Interviewer: What surface does this binder cover? The target is a MORN repeat variant from Salegentibacter, and the binder is a 77-residue minibinder.

The target sequence: MKPRHFFISLLLLFLFNNPIYAQVIREKNKYGEEIYFVEGNVLKQKNKHGDALFYRDNNKIKLKDKYGESLYYLDGSTVKLKNKYGNRLYEFDGYHIRYRDKYGPKIWVLDGKVLKRKDKYGEPVYYFEGIPDRWVLVALLDLT

The starting binder: SNAALRRRLEREIGPLEVELARLLRLVAEAEGAGDGDRADFLEVEAFRVRVKILVKQLMHKNAVRHEREEAARARGE

Structure prediction before any mutation:
């Protein structure tokens, strides 16, 4: 195999062997029961075989699947109602999720792999096997 | 269990529907008073409650279906 063909073959192998993003979400801590599962653009109930609850369609978060009602729009760090012209609902401020904007009351903080109420001293609510995407954190607000 | 989840969702949805109705009345009152800023704030709050209801209704429908399927399997159907 010539070096050029070897590199191309390795690149194709790398591209095809990268798994779809998947994540187990547990109650409270790493010993908690699996209660949600994220696979690609879908947040599912319980595990990888569970019912779909939310679907991410680019910057939109929809109920259940790609044909579902548009609920949220992710505009950078701002979460808006339905589309990019919608009212502000939440704001990401570093690892915090705040009501409305960066001056709003703290709702949650992502402290390592644990999502906690308000700040790092708050009640643990979810544990993530991996680093959760922001859309997942938004969806979980409606499940709590 | 699916039965426990169904019962929990049934307890949670009713109060949320009452809260949504309350918020929508407050929106109408704010609009009638010409208080656009308050009406907009209350509409955002109402939307948050509505989405919680929609998600819990989806989960309830799923729990009822799974409960029915479990019962059928237990009977050997």
């Amino acid at each position: 195999m010539k070096p050029r063909h070897f590199f191309i073959s390795l690149l194709l192998l790398f591209l095809f062997n990268n798994p779809i993003y998947a994540q187990v979400i547990r109650e409270k801590n790493k010993y908690g029961e699996e209660i949600y599962f994220v696979e690609g653009n879908v947040l599912k109930q319980k595990n990888k075989h569970g019912d779909a609850l939310f679907y991410r369609d680019n910057n939109k978060i929809k109920l259940k699947d790609k044909y579902g009602e548009s609920l949220y729009y992710l505009d950078g760090s701002t979460v808006k109602l339905k589309n990019k012209y919608g009212n502000r609902l939440y704001e990401f401020d570093g690892y915090h999720i705040r009501y409305r904007d960066k001056y709003g009351p703290k709702i949650w903080v992502l402290d390592g792999k644990v999502l906690k109420r308000k700040d790092k001293y708050g009640e643990p609510v979810y544990y993530f096997e991996g680093i959760p995407d922001r859309w997942v954190l938004v969806a979980l607000l409606d499940l709590t | 269990s699916n039965a426990a989840l169904r019962r929990r969702l049934e307890r949670e949805i009713g109060p949320l529907e009452v809260e949504l109705a309350r918020l929508l009345r407050l929106v109408a009152e704010a609009e009638g008073a010409g208080d656009g800023d308050r009406a907009d704030f209350l509409e955002v709050e109402a939307f948050r409650v509505r989405v919680k209801i929609l998600v819990k209704q989806l989960m309830h429908k799923n729990a009822v279906r799974h409960e029915r399927e479990e019962a059928a399997r237990a009977r050997g159907e």

Designer: It covers a set of strands rich in leucines and aromatic residues, bordered by loops carrying the target's D51, K64, E69, K82, N87 and R100. The binder's second helix lies across them. All the structures and binding effects described here come from prediction, not measurement.

Interviewer: Each variant alters the best design so far and is compared with it. Does binding survive the binder change L58V intact?

Designer: No, it is predicted to weaken. L58 rests against the target's L53, L63 and K64. Valine is also hydrophobic, but loses L53, probably because it is too short to reach. Leucine stays.

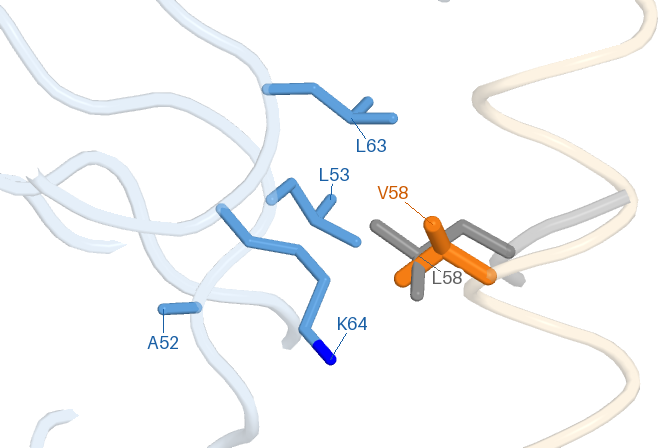
L58V beside target L53, L63 and K64, with the old side chain gray, the new one orange and target residues blue. Only one of the repeated predictions is pictured each time, with dashes for its possible hydrogen bonds; the text follows the consensus of the predictions, so the two can differ.

Interviewer: Does R48K make this a better or a worse binder?

Designer: A better one, by prediction, so K48 is carried forward. Arginine hydrogen-bonds to the target's Y90 and lies against Y90 and Y99, whereas lysine meets the target's D142. An acidic neighbor may suit its positive charge, though arginine is positive too, so the contacts explain the gain only partly.

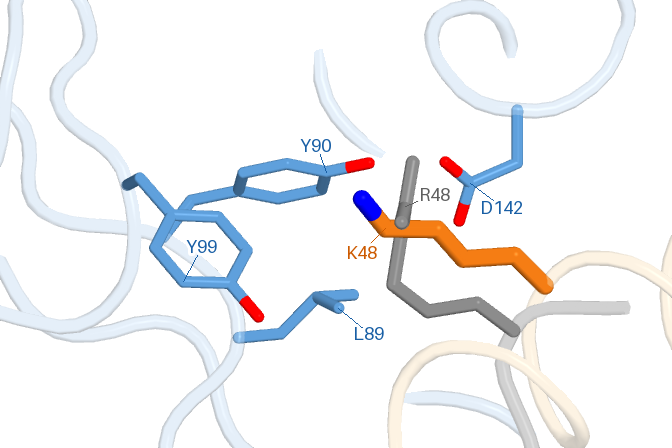
R48K with target L89, Y90, Y99 and D142.

Interviewer: Is N62K an upgrade over the best design so far?

Designer: No, it's a large predicted downgrade. Both side chains touch the target's D51, but lysine also brings a positive charge near the target's K64. Repulsion there plausibly outweighs any attraction to the aspartate.

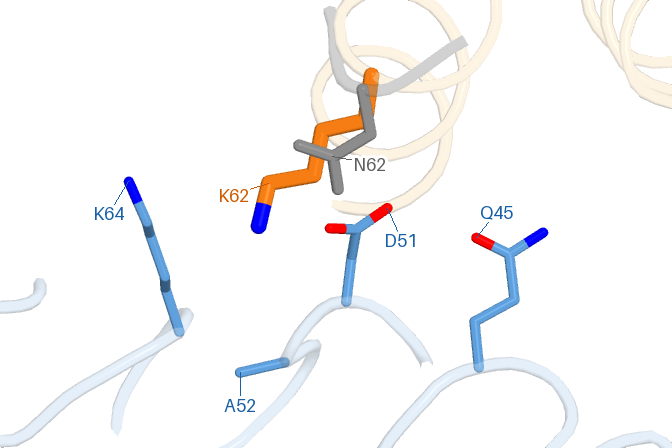
N62K with target Q45, D51 and K64.

Interviewer: Is F47L something I'd regret ordering?

Designer: Probably; modelled binding gets worse. The phenylalanine ring spans the target's L71, Y72, L81 and K82, while leucine keeps only L81. This patch seems to need the breadth of a ring as well as its hydrophobicity.

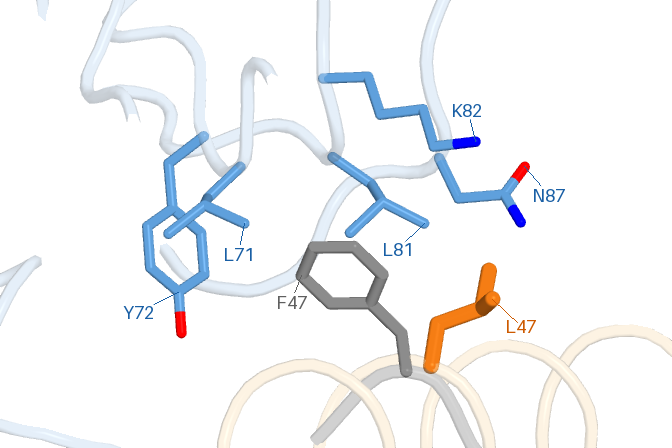
F47L with target L71, Y72, L81 and K82.

Interviewer: Following L58Y, how does the binder compare with the best design so far?

Designer: It is expected to bind far worse. Tyrosine keeps the target's L53 and K64 and hydrogen-bonds to the backbone of A52, but loses L63. Further along, binder F47 loses target L71 and Y72, and binder V51 loses Y72 too. The bulky ring may push the helix out of position.

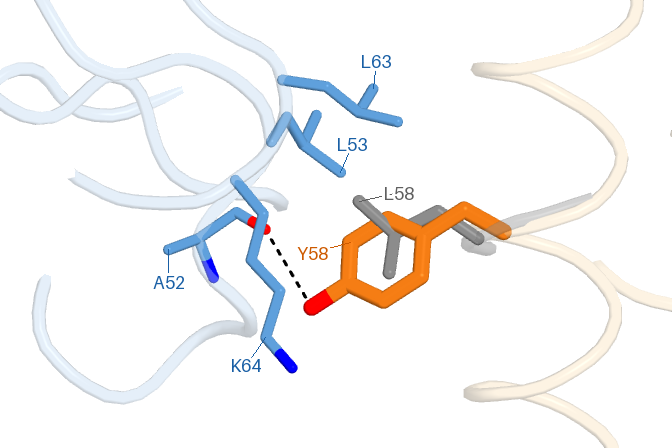
L58Y with target A52, L53, L63 and K64.

Interviewer: Does binding survive R50I intact?

Designer: No, it weakens sharply in the prediction. R50 forms a salt bridge with the target's E69, despite sitting near the target's positive K82. Isoleucine cannot make that bridge, which is a likely cause, but the variant has no reliable placement from which to read new contacts.

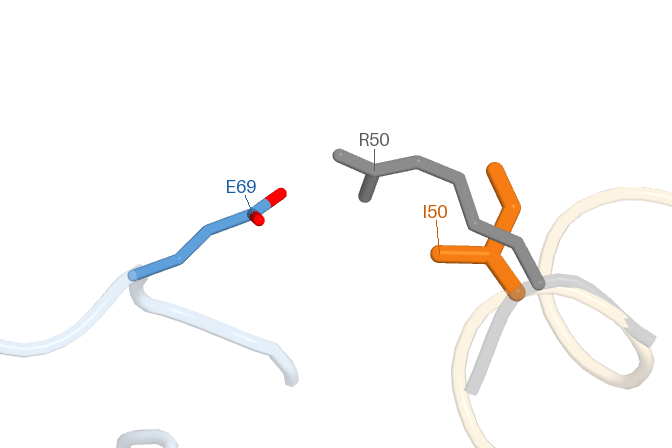
R50I laid onto the earlier design's pose, beside target E69.

Interviewer: Would you expect a better or a worse binder from E43R?

Designer: Neither; computed binding stays comparable. Glutamate hydrogen-bonds to the target's N87, and arginine finds no lasting partner, so that bond appears dispensable. With nothing gained, E43 stays.

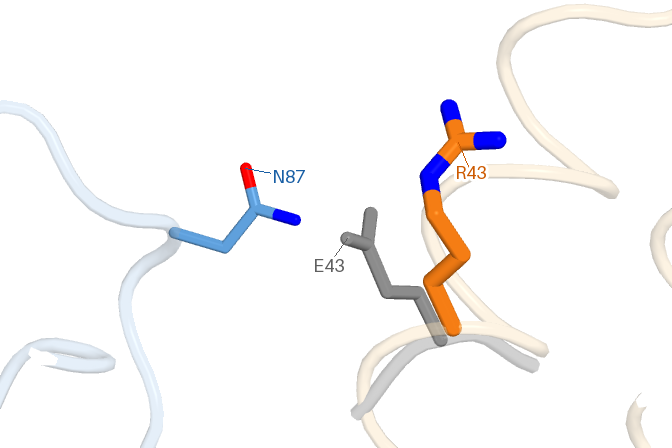
E43R with target N87.

Interviewer: Is M59H an upgrade for binding?

Designer: No, the prediction is a steep downgrade. Methionine lies against the target's L53. Histidine keeps that contact and adds a hydrogen bond to the target's Q45, but binder F47, V51 and L58 lose target K82, Y72 and L63, respectively. Accommodating a rigid, polar ring may disturb packing along the helix.

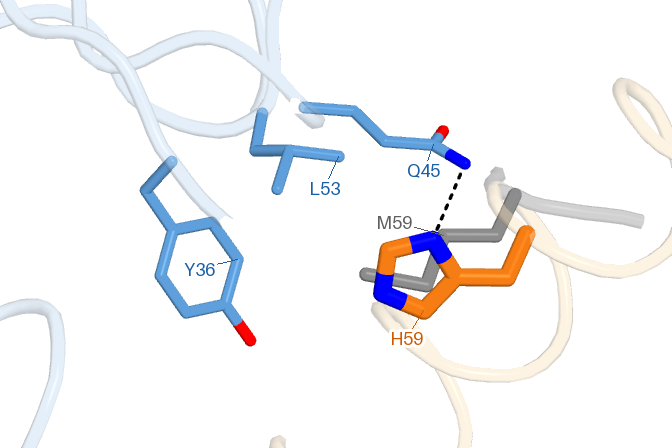
M59H with target Y36, Q45 and L53.

Interviewer: Would I regret ordering V44E?

Designer: Probably; predicted binding is much worse. Valine grazes the target's L81, N87, R88, L89 and Y99. Glutamate gains a hydrogen bond to target N87 and a salt bridge with R100, and new contacts appear elsewhere. However, binder F41 loses target Y99 and binder V51 loses target Y72. The polar gains apparently cannot pay for lost packing and a charge beside leucines.

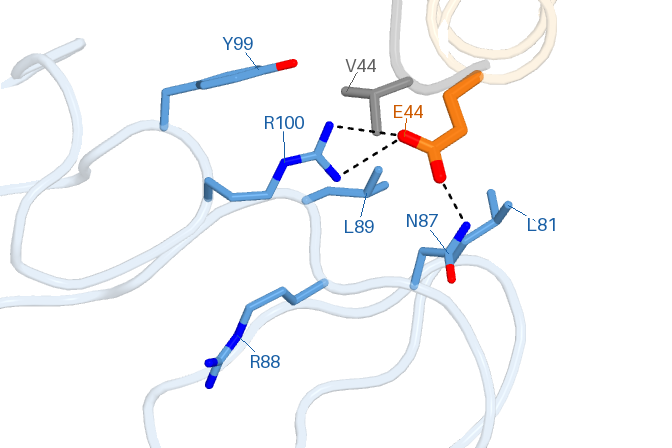
V44E with target L81, N87, L89, Y99 and R100.

Interviewer: After D40E, how does the binder compare?

Designer: It is predicted to bind comparably, so D40 stays. Aspartate only brushes the target's N87 and R100, while the longer glutamate rests on N87 and forms a salt bridge with R100. At the edge of the interface, competition from water may leave such a bridge worth little.

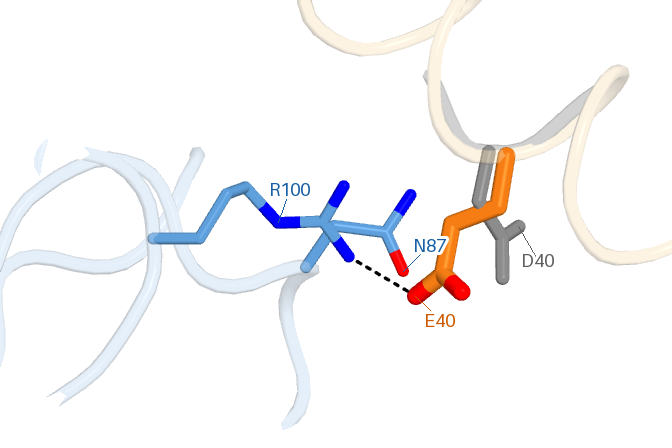
D40E with target N87 and R100.

Interviewer: Does binding come through V51D intact?

Designer: No, it is expected to weaken greatly. Valine sits against the target's Y72, in the middle of the hydrophobic surface. With aspartate, the binder cannot be placed with confidence. Burying a charge there would probably be costly, since it must shed its surrounding water.

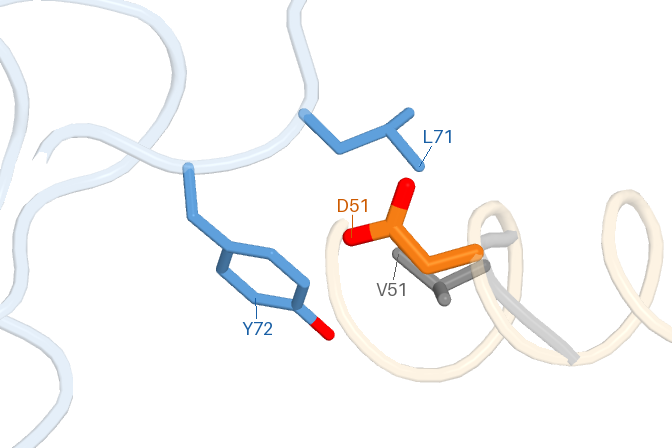
V51D laid onto the earlier design's pose, beside target L71 and Y72.

Interviewer: Does L58A give a better or a worse binder?

Designer: A far worse one, as modelled. Leucine's contacts with target L53, L63 and K64 disappear, and alanine makes no consistent replacement. Taken with valine and tyrosine, this suggests a site that selects for size and shape, with leucine fitting best of the four.

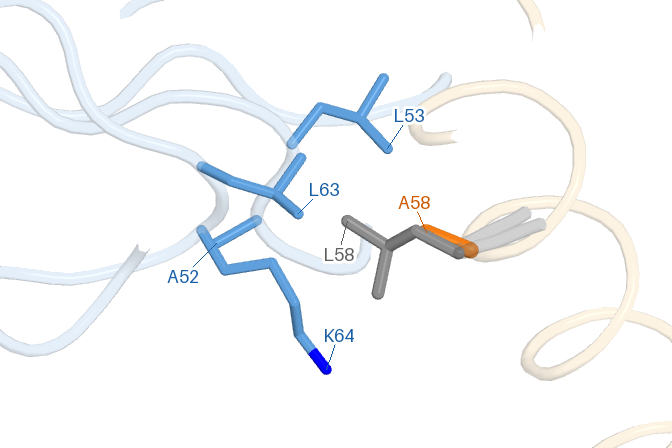
L58A with target L53, L63 and K64.

Interviewer: Is E43D an upgrade?

Designer: No, it's predicted to be a sideways move, and it isn't kept. The hydrogen bond to the target's N87 fades to a glancing contact, while binder V44 picks up target R100. As with arginine, position 43 looks tolerant.

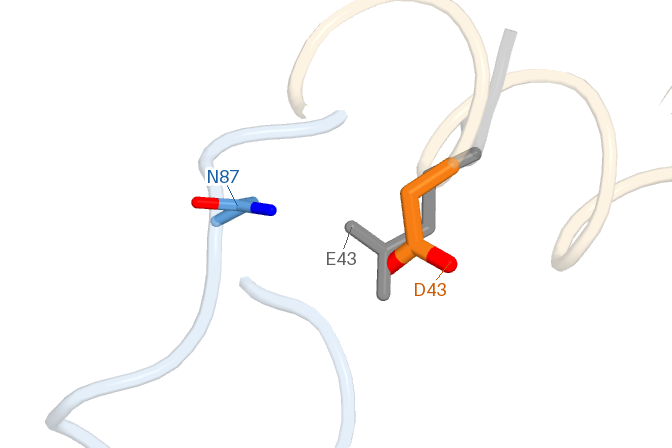
E43D with target N87.

Interviewer: Is L54E a change I'd regret?

Designer: Probably; computed binding falls a long way. Leucine lies against the target's L63, whereas glutamate puts a negative charge near the target's E69. Despite some new contacts elsewhere, binder F47 and V51 lose target Y72, and binder F41 loses target Y99. Repulsion and lost hydrophobic packing likely both contribute.

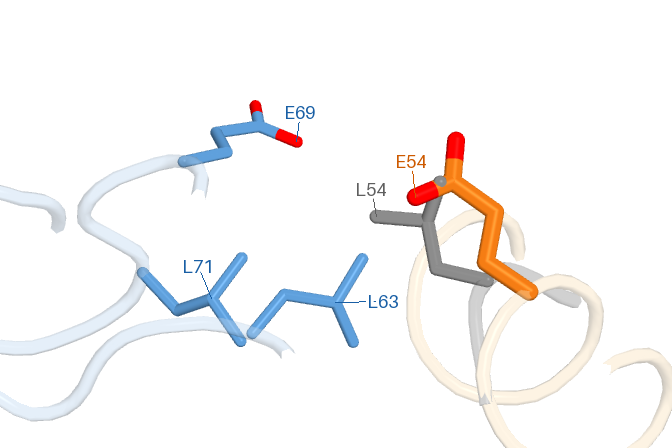
L54E with target L63, E69 and L71.

Interviewer: Following D40V, how does binding compare with the best design so far?

Designer: It is about the same in the prediction, so aspartate remains. Both residues only skim the target's N87 and R100. Since neither removing the charge nor adding a salt bridge matters much, position 40 seems to contribute little.

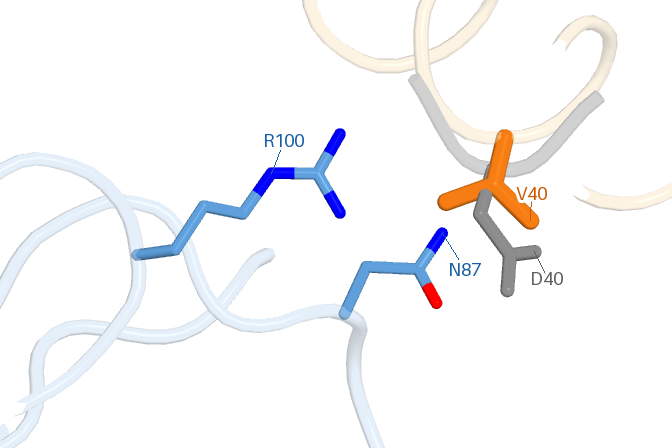
D40V with target N87 and R100.

Interviewer: Does binding survive E45S?

Designer: Yes, it is predicted to stay intact, though without a gain, so the change isn't adopted. In the best design so far, E45 makes only faint contact with the target's Y99, and serine makes none that persists. There is apparently little to lose.

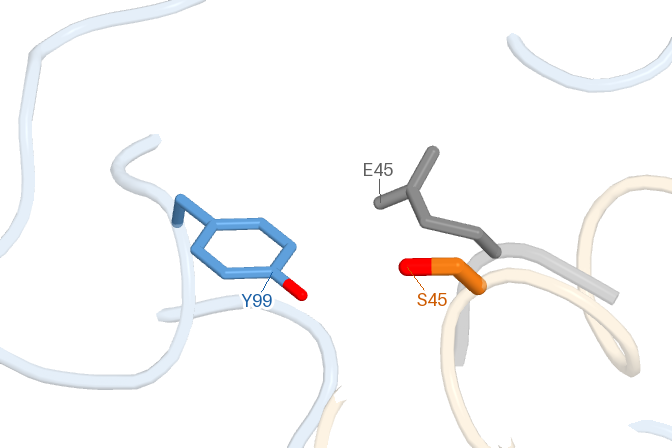
E45S with target Y99.

Interviewer: Does F41N turn this into a better or a worse binder?

Designer: A better binder, by prediction, and N41 is kept. Phenylalanine leans on the target's Y99. Asparagine instead hydrogen-bonds to the target's R100, and binder V44 settles against both Y99 and R100. The smaller, polar side chain may suit this loop while letting the valine sit closer.

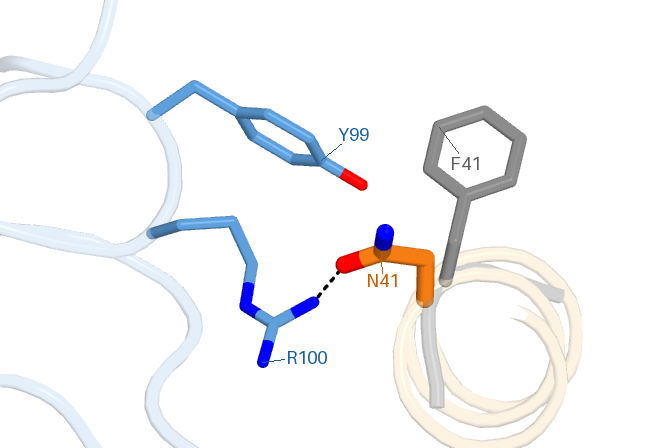
F41N with target Y99 and R100.

Interviewer: Which design comes out best overall?

Designer: The one carrying R48K and F41N. It is predicted to bind far better than the start, and its interface is modelled with confidence.

Its sequence: SNAALRRRLEREIGPLEVELARLLRLVAEAEGAGDGDRADNLEVEAFKVRVKILVKQLMHKNAVRHEREEAARARGE

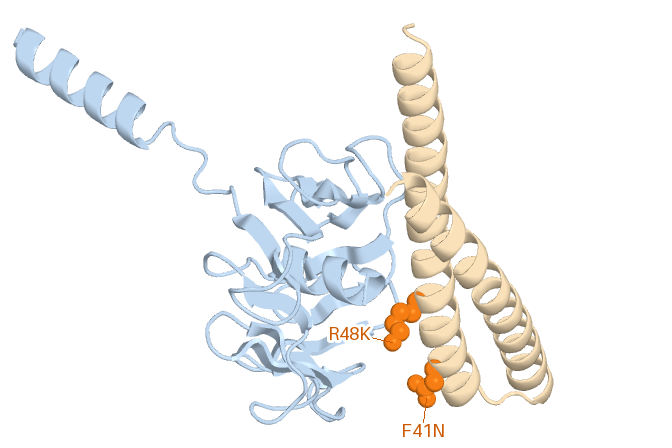
The final complex, with the target pale blue, the binder pale orange and the F41N and R48K side chains as orange spheres.

Interviewer: So what does this target want from a binder?

Designer: The predictions favor a helix with a closely fitted hydrophobic face. That means an aromatic ring at binder position 47 over target L71, Y72 and L81, a compact valine at 51 against target Y72, leucines at 54 and 58 around target L63, and a flexible methionine at 59 on target L53. Valine at 44 extends that face.

Around it, they favor polar residues matched to their neighbors: binder R50 paired with target E69, binder N41 with target R100, and a neutral N62 beside target D51, which binder R65 and H66 also engage. Lysine is preferred to arginine at 48, although in the final complex it lies against target L89, so its advantage may not depend on target D142. Binder positions 40, 43 and 45 tolerate the changes tried.

They disfavor acidic residues at 44, 51 and 54, a positive charge at 62 near target K64, losing the arginine at 50, shrinking 47 or 58, and polar rings at 58 or 59. On this surface, a new hydrogen bond or salt bridge is a poor trade when the central packing loosens with it.